The target is a PqqD family protein from Alphaproteobacteria: MLDLSTVVKKSAAQVSCVLNEEVAVLNVERALYFGLQGVGAFVWDRLEEPSTVAALCDAVLEEFDVPPEVCRRDVMAFLDSLSEAGLVDFVSA

The starting binder is a nanobody, numbered sequentially along its chain: QVQLVESGGGLVQTGGSLRLSCAASGRTSSINIIGWFRQAPGKEREFVSSIEQAFGATFYANSVKGRFTISRDNAKNTVYLQMNSLKAEDTAVYYCAALLSRGVDPFEPENYDYWGQGTQVTVSS

Folding the sequences together gives this model.
């Protein structure tokens, strides 16, 4: 399960590209399509290298004006959604 | 508690468009994902599209990608499904559903906590 020390990495089963200022992601194994924009696209870009949940939250806090509690809740909820869609993998720290 | 009300269904010809609405009320701040499912006669409910509430990321089944667009209006607590280039196989009852829990498969209808009553979409040739 997800906590601040969890390392998140993009799945080998995804491909992505920038399309009209949004990120389009395809999970090739599940044939699911995913659209990202705003903060979600920012987080996705930061996953070009594996990152901890804590590091992703810190990056969002530096770029966006949000309370830390809201940031952690929303980043974790978003990452859970990506994991269930097969777009990221969680690696134990 | 969460209540969901769908609207916007109807009869349309192949190639036509419809826009479905899902108005949410009650404890809407507890919703993690709003999803659209559909069920044709004699078939199981199947995932169509969803939008997660944290960052507004959108998901689509392969069968609707490029034709359907999900969006939300947080001020109205309403999620929309814009359905373009409709085909006969899109004929179904469309359901809006709310998933409150994280870490469960959001493409499985059994995991959703609240459901609307459904709206009929019929595509004729």
């Amino acid at each position: 399960m997800l906590d601040l020390s969890t390392v998140v990495k993009k799945s080998a089963a995804q491909v992505s590209c920038v399309l009209n200022e949004e990120v389009a992601v395809l999970n090739v194994e599940r044939a699911l399509y995913f659209g990202l924009q705003g903060v979600g696209a920012f987080v996705w870009d930061r996953l070009e290298e594996p990152s901890t949940v804590a590091a992703l939250c810190d990056a969002v806090l530096e770029e966006f004006d949000v309370p830390p509690e809201v940031c952690r809740r929303d980043v974790m909820a978003f990452l859970d959604s990506l994991s269930e869609a097969g777009l990221v993998d969680f690696v134990s720290a | 508690q969460v209540q969901l009300v769908e609207s916007g269904g109807g009869l349309v010809q192949t190639g036509g468009s419809l826009r479905l609405s899902c108005a949410a009320s009650g404890r809407t701040s507890s919703i993690n994902i709003i999803g659209w499912f559909r069920q044709a006669p004699g078939k199981e409910r199947e995932f169509v599209s969803s939008i997660e509430q944290a960052f507004g990321a959108t998901f689509y089944a392969n069968s609707v990608k490029g034709r359907f667009t999900i969006s939300r209006d947080n001020a109205k607590n309403t999620v929309y499904l814009q359905m373009n280039s409709l085909k006969a196989e899109d004929t179904a009852v469309y359901y809006c559903a709310a998933l409150l829990s994280r870490g469960v498969d959001p493409f499985e209808p059994e995991n959703y906590d609240y459901w609307g009553q459904g709206t009929q979409v019929t595509v004729s040739s």

All structures and outcomes here are computed predictions, untested by experiment.

## Candidate 1

How does F55G+G56E affect predicted binding, with the starting nanobody as the baseline?

It impairs it severely. The baseline's F55, in CDR2, rests against target V39, G40, D74, V75 and F78, while its G56 only grazes target Q37. The variant cannot be placed reliably. Stripping an aromatic ring from this largely nonpolar patch is a likely cause, though the new glutamate may contribute.

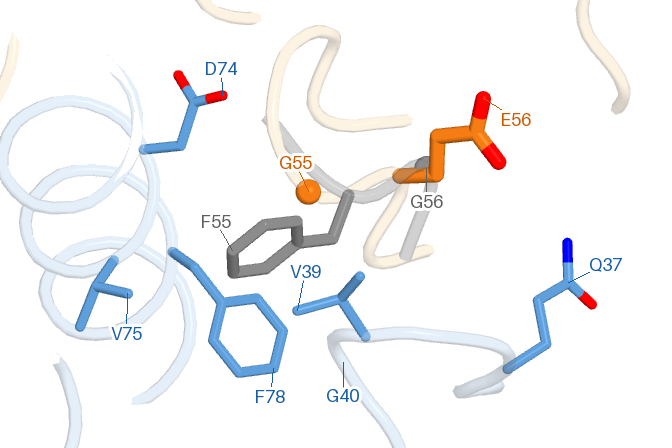
F55G+G56E laid onto the earlier pose near target Q37, V39 and F78, with old side chains gray, new ones orange and target residues blue. Throughout, dashed lines are the polar contacts of just the one model drawn; some don't hold up in repeat predictions, and the text doesn't count them.

## Candidate 2

Is A57L+T58I predicted to bind more strongly than the baseline?

No, much more weakly. In CDR2, A57 packs against target F78, and the backbone of T58 hydrogen-bonds to that of target G35. No dependable pose remains. Bulkier hydrophobic side chains may disturb the close approach that backbone pairing requires, but their effects cannot be separated.

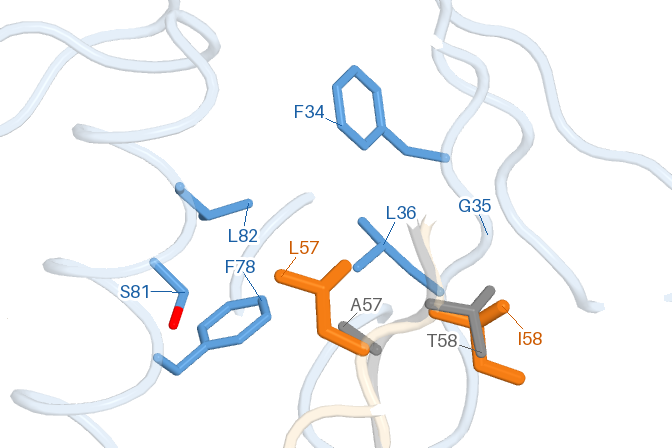
A57L+T58I beside target F34, G35 and F78.

## Candidate 3

Is T58Q+G103R a predicted gain, loss or wash?

A gain. Q58 keeps the backbone bond to target G35, packs against it and adds a hydrogen bond to target Q37. In CDR3, G103 only brushes target D80 and E84, whereas R103 contacts target M1 and forms a salt bridge with D80. Both longer side chains reach new polar partners, so either could be responsible. The pair joins the baseline.

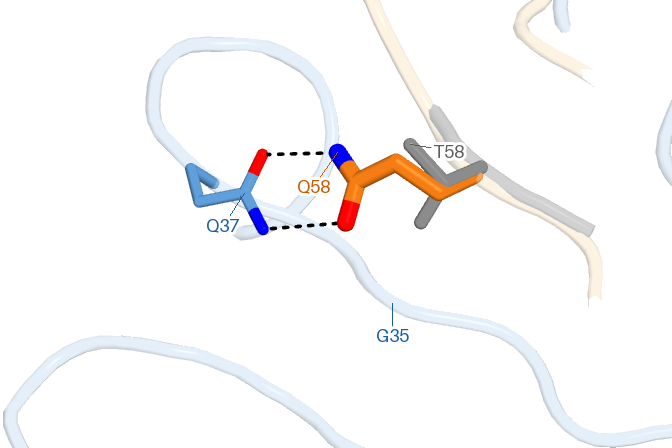
T58Q with target G35 and Q37.

## Candidate 4

Does R102K+D105Y help or hurt modelled binding?

It hurts badly. In the baseline's CDR3, R102 lies against target A77 and forms a salt bridge with D80, while D105 pairs with target R30. The variant's placement is uncertain. Lysine keeps the charge but offers fewer hydrogen-bond donors, and tyrosine gives up the charge altogether; either could weaken these attachments.

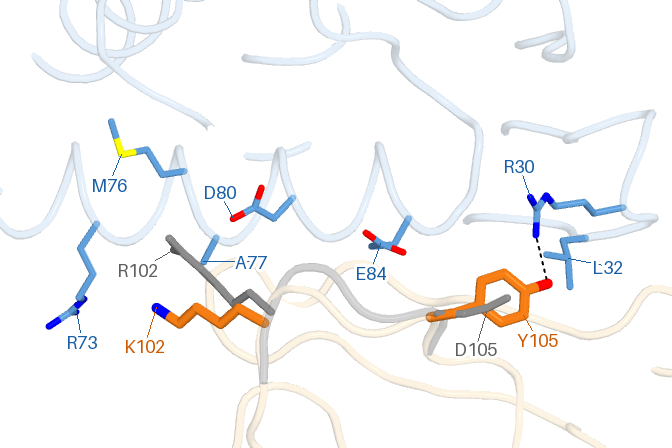
R102K+D105Y near target R30, A77 and D80.

## Candidate 5

Is the binder predicted to improve with I33Y?

It appears so. The CDR1 residue I33 scarcely reaches target S81. Tyrosine packs against S81 and hydrogen-bonds to its backbone and to target E84, suggesting that a long ring with a polar tip suits this helix surface. Binder A54 also gains contact with target A77, and binder R102 adds hydrogen bonds to target A77 and S81. I33Y is carried forward.

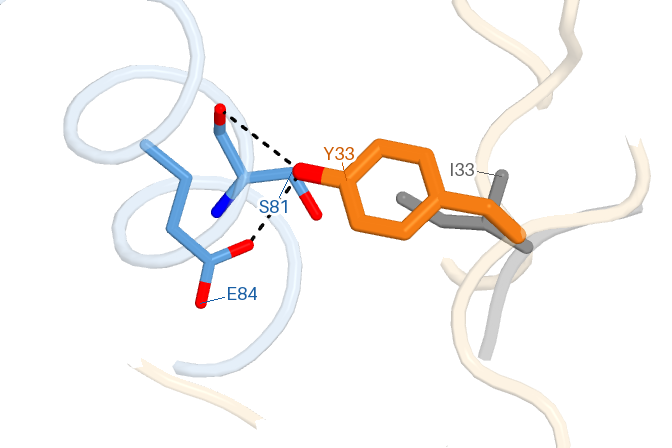
I33Y with target S81 and E84.

## Candidate 6

Is it correct that Y33A+P106V outperforms the baseline in predicted binding?

Incorrect; it falls far short. Alanine loses the binder tyrosine's bonds to target S81 and E84. In CDR3, P106 leans on target E84, but valine makes no lasting contact. Both changes loosen the hold on the same helix, and removing proline may also make the loop more flexible.

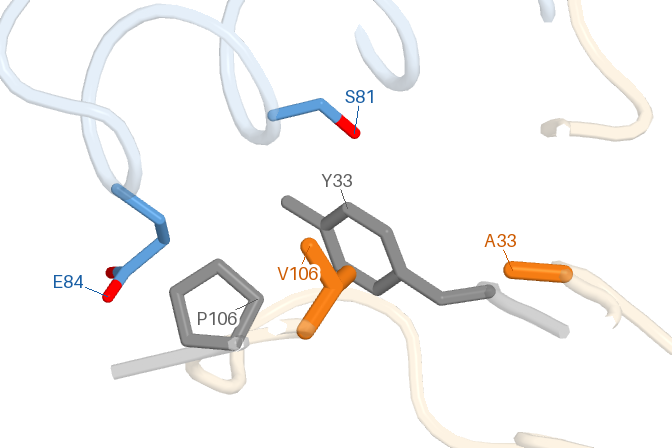
Y33A+P106V near target S81 and E84.

## Candidate 7

How would you characterise the predicted binding of F55L+V104A?

Greatly impaired. L55 still meets target V39, D74 and F78 but loses phenylalanine's contacts with G40 and V75. Position 104, in CDR3, only skims target E84 with either side chain. This points toward leucine underfilling the patch, although it is not tested alone.

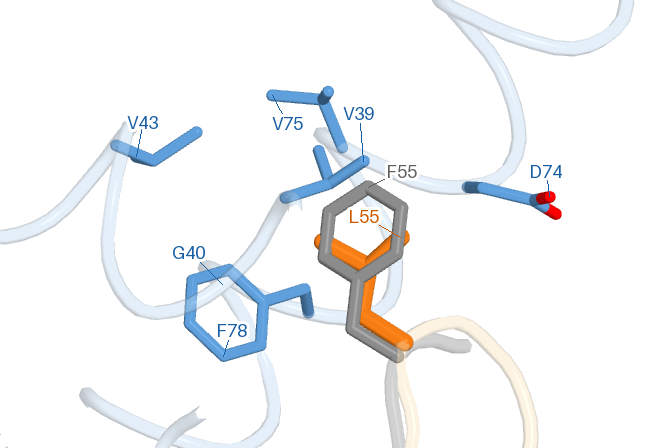
F55L among target V39, G40, D74, V75 and F78.

## Candidate 8

Is F59L a stronger predicted binder than the baseline?

No, far weaker. F59, in CDR2, spans target F34 and A85, whereas leucine retains only F34. Binder Y33 also loses its bonds to target E84 and the S81 backbone, bonding to the S81 side chain instead. This lone change suggests that hydrophobicity is insufficient without the ring's shape and reach.

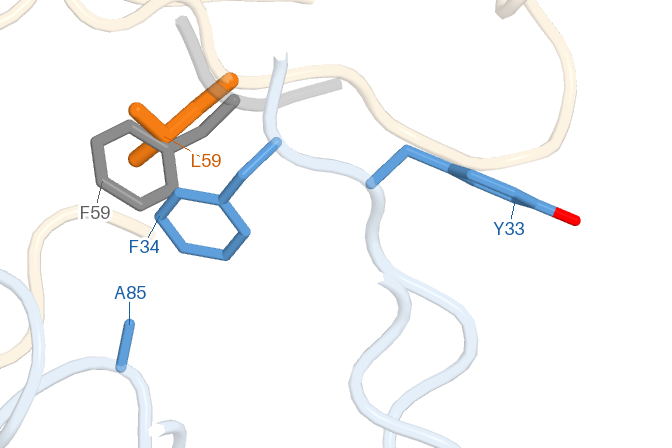
F59L beside target F34 and A85.

## Candidate 9

Gain, loss or wash: what is predicted for A54G+R103A?

A large loss. A54, in CDR2, nestles against target D74, A77 and F78. R103 makes a salt bridge with target D80 and a backbone hydrogen bond to E84. With both trimmed, no convincing complex emerges, plausibly because a snug methyl group and a charge pair disappear together.

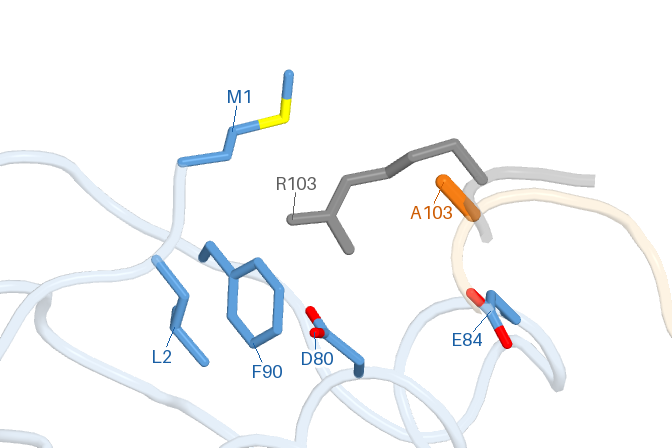
R103A laid onto the earlier pose near target D80 and E84.

## Candidate 10

Is A54M+G56R expected to hurt or help binding?

It hurts considerably. Methionine replaces the small alanine against target D74, A77 and F78, and arginine replaces the glycine near target Q37. The binder has no well-defined position afterwards. Crowding at 54 or lost glycine flexibility at 56 might distort the loop carrying F55.

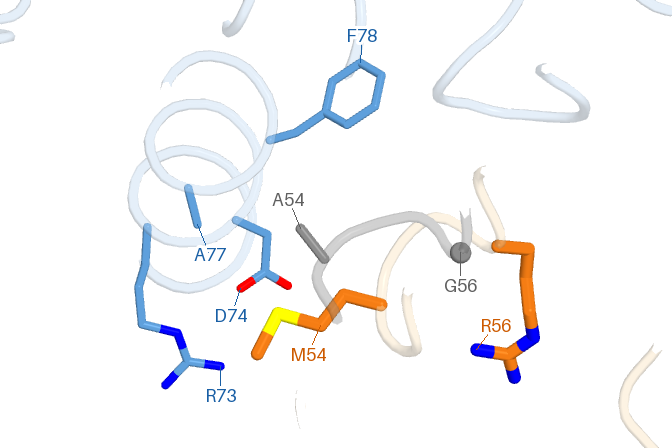
A54M+G56R near target D74, A77 and F78.

## Candidate 11

Does F55I+F107A improve the binder in the predictions?

It appears not; modelled binding worsens sharply. F55 covers the patch around target V39 and F78, and F107, in CDR3, covers target L32, F34 and A85. Without these rings the docking is unreliable, probably because the smaller side chains bury less nonpolar surface.

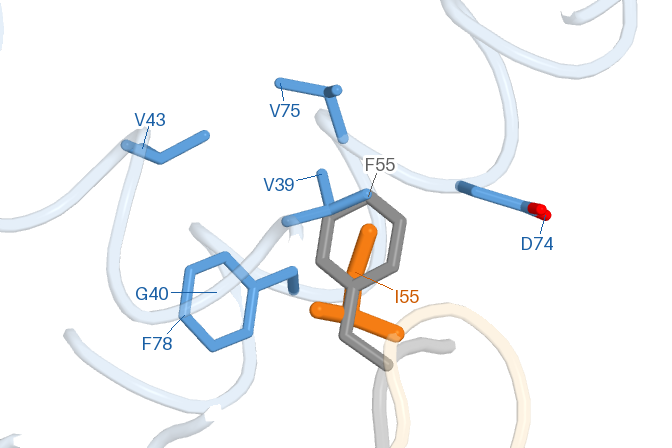
F55I near target V39, V75 and F78.

## Candidate 12

Is it right to say that F59Y+V104I beats the baseline in computed binding?

No; it underperforms by a wide margin. Y59 preserves packing with target F34 and A85 and adds hydrogen bonds to S81, while position 104 remains peripheral to target E84. However, binder Y33 loses its bonds to target E84 and the S81 backbone. The new hydroxyl may compete with it, so an added hydrogen bond need not be a net benefit.

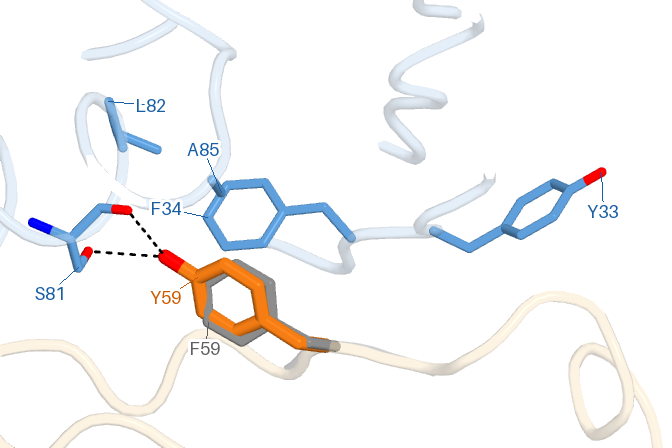
F59Y with target F34, S81 and A85.

## Candidate 13

What is the predicted binding outcome of R103Y+V104E?

Binding is heavily impaired. Y103 touches target D80 but cannot reproduce arginine's salt bridge, and the backbone bond to target E84 disappears. E104 makes little contact yet puts negative charge near E84. Both changes plausibly make CDR3 a poorer match for this acidic surface.

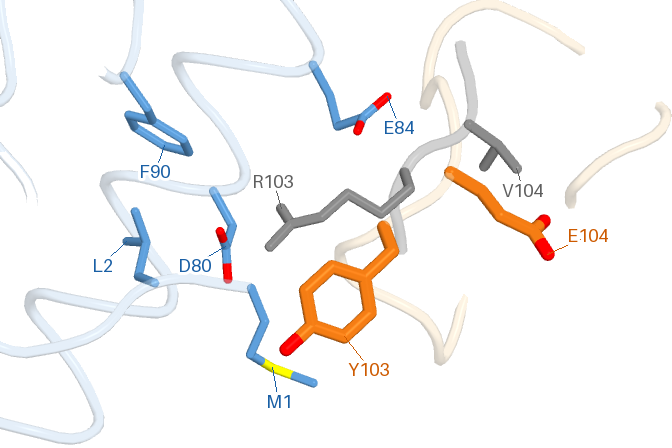
R103Y+V104E near target D80 and E84.

## Candidate 14

Should R103T+D105N bind more tightly than the baseline, according to the predictions?

No, much less tightly. T103 hardly reaches target D80 or E84. N105 gains a backbone hydrogen bond to target E84 but gives up aspartate's salt bridge with R30. Neutral polar groups seem to be poor substitutes for these charge pairs, though neither change is isolated.

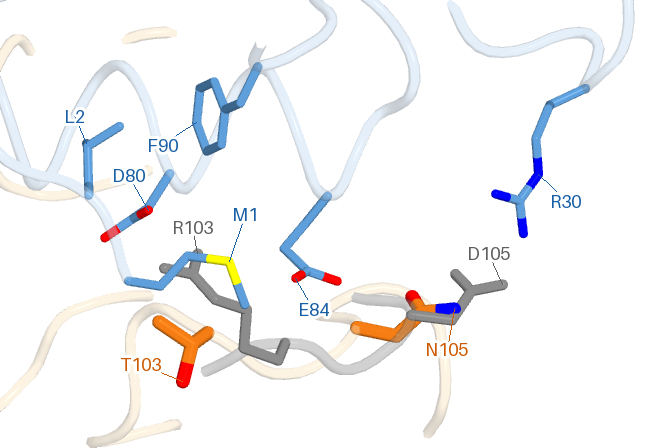
R103T+D105N near target R30, D80 and E84.

## Candidate 15

Does R103K come out as a predicted gain, loss or wash?

A steep loss. Lysine keeps the salt bridge with target D80, but the backbone bond to E84 goes. Binder Y33 also loses its bonds to target E84 and the S81 backbone, and binder A54 leaves target A77. Charge alone is apparently insufficient: arginine's longer, broader tip may hold the surrounding contacts in place.

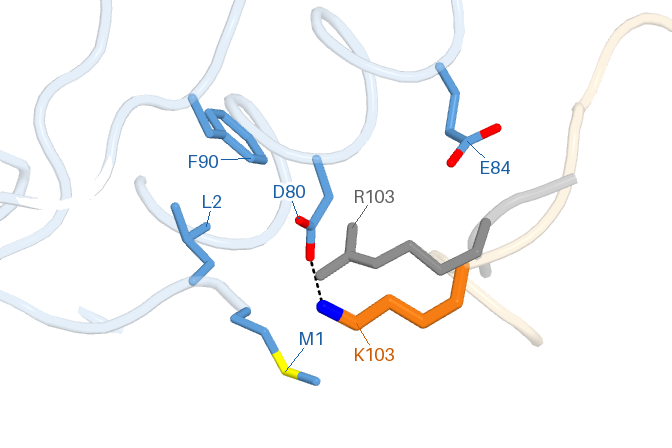
R103K beside target D80 and E84.

## Candidate 16

Does Y33R+F107I hurt or help the predicted interaction?

It hurts greatly. R33 hydrogen-bonds to target S81 but lacks tyrosine's packing and its bond to E84. I107 keeps target L32 and picks up R30, while losing F34 and A85. Binder A54 also slips from target A77 and F78, suggesting a poorer fit beyond the changed positions.

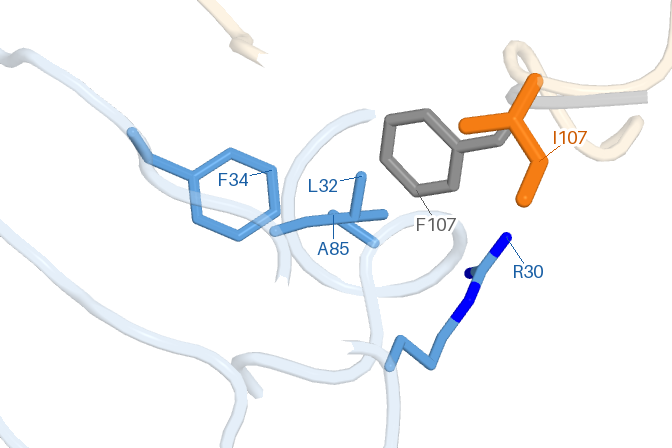
F107I among target R30, L32, F34 and A85.

## Candidate 17

Is the binder improved by A57G+S101R in the model?

It appears so. Position 57 only lightly touches the target around G35 and L36, before and after, and position 101, in CDR3, has no persistent target contact with either residue. Binder R102 gains packing with target E84, while binder F107 loses target F34. These contacts do not clearly explain the improvement. Both changes enter the baseline.

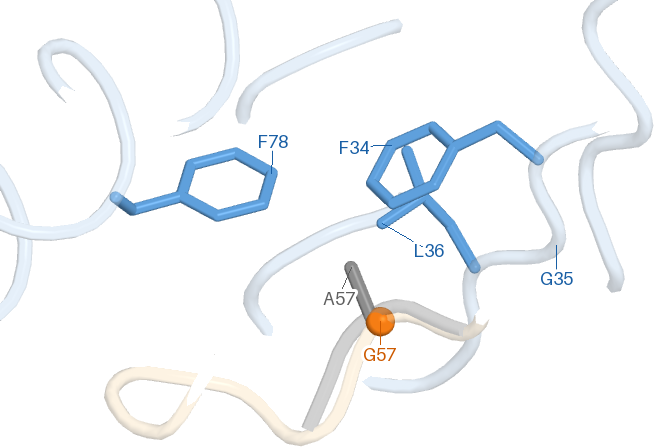
A57G near target F34, G35, L36 and F78.

## Candidate 18

Is it correct to expect Y33L to outperform the baseline in binding?

Incorrect; it is predicted to underperform. Leucine just brushes target S81 and has no hydroxyl to bond with it or E84. Binder R102 also loses its hydrogen bonds to target A77 and S81. This largely undoes what I33Y adds, supporting a role for tyrosine's reach and polar tip.

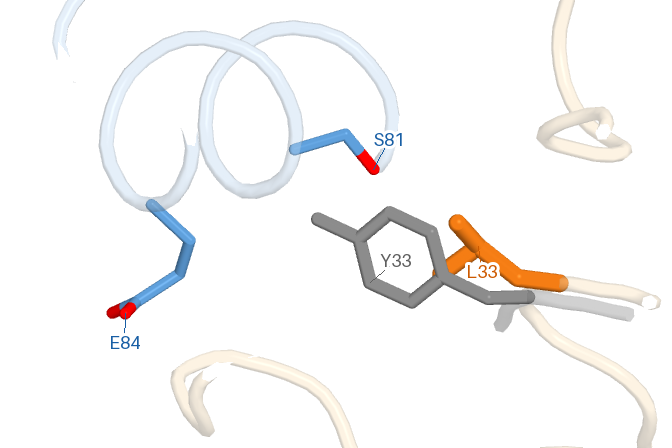
Y33L near target S81 and E84.

## Candidate 19

How does Y33R+G56H fare in predicted binding?

It is strongly impaired. R33 bonds to the backbone of target S81 and forms a salt bridge with E84, but lacks the ring's packing. H56 loses glycine's faint contact with target Q37, and binder Q58 loses its bond to Q37. The new charge pair seems unable to offset lost packing, a disturbed CDR2, or both.

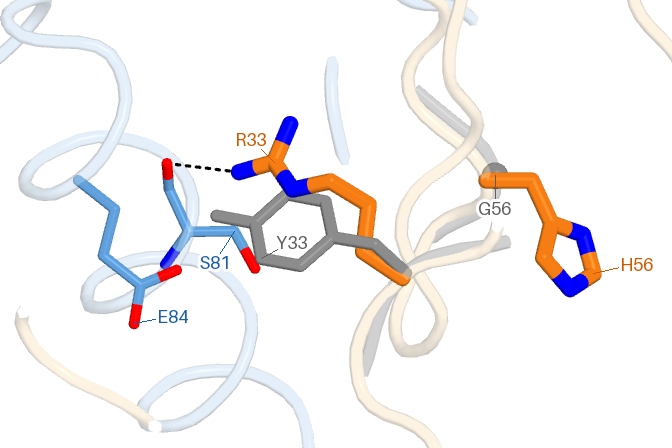
Y33R+G56H near target S81 and E84.

## What the target wants

The best design is candidate 17, which carries I33Y+A57G+T58Q+S101R+G103R and is predicted to bind far better than the start, with a confidently modelled interface: QVQLVESGGGLVQTGGSLRLSCAASGRTSSINYIGWFRQAPGKEREFVSSIEQAFGGQFYANSVKGRFTISRDNAKNTVYLQMNSLKAEDTAVYYCAALLRRRVDPFEPENYDYWGQGTQVTVSS

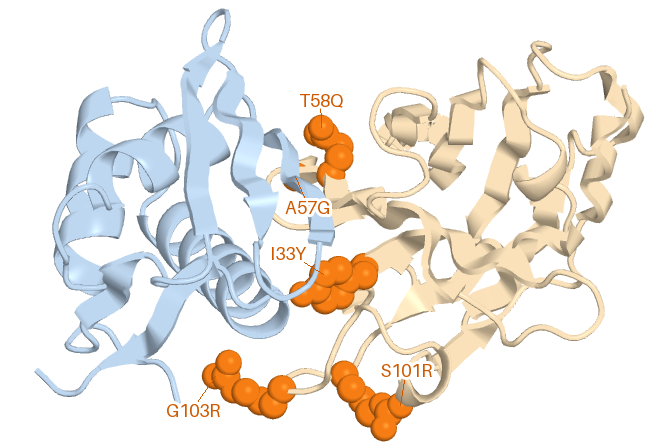
The final complex, with the target pale blue, the binder pale orange and side chains that differ from the start as orange spheres.

The predictions favor phenylalanines on the target's nonpolar patches: binder F55 against V39, V75 and F78, F59 against F34 and A85, and F107 against L32 and A85. Of these, only F59 is tested alone.

Along the target helix bearing D80, S81 and E84, they favor binder Y33 for packing and hydrogen bonds, R102 and R103 for salt bridges, and P106 against E84. Binder D105 supplies the opposite charge for target R30.

The binder's Q58, Y60 and N62 pair backbone to backbone with target G35, Y33 and A31 respectively, and Q58 also reaches target Q37. Nearby, the preferred design keeps small residues at A54, G56 and G57, though the evidence comes from paired changes.

The predictions argue against shrinking the aromatic side chains, enlarging those small CDR2 residues or neutralising the CDR3 charge pairs. Even conservative swaps such as R103K fare poorly, and a new polar contact is no assurance of improvement when it displaces existing ones.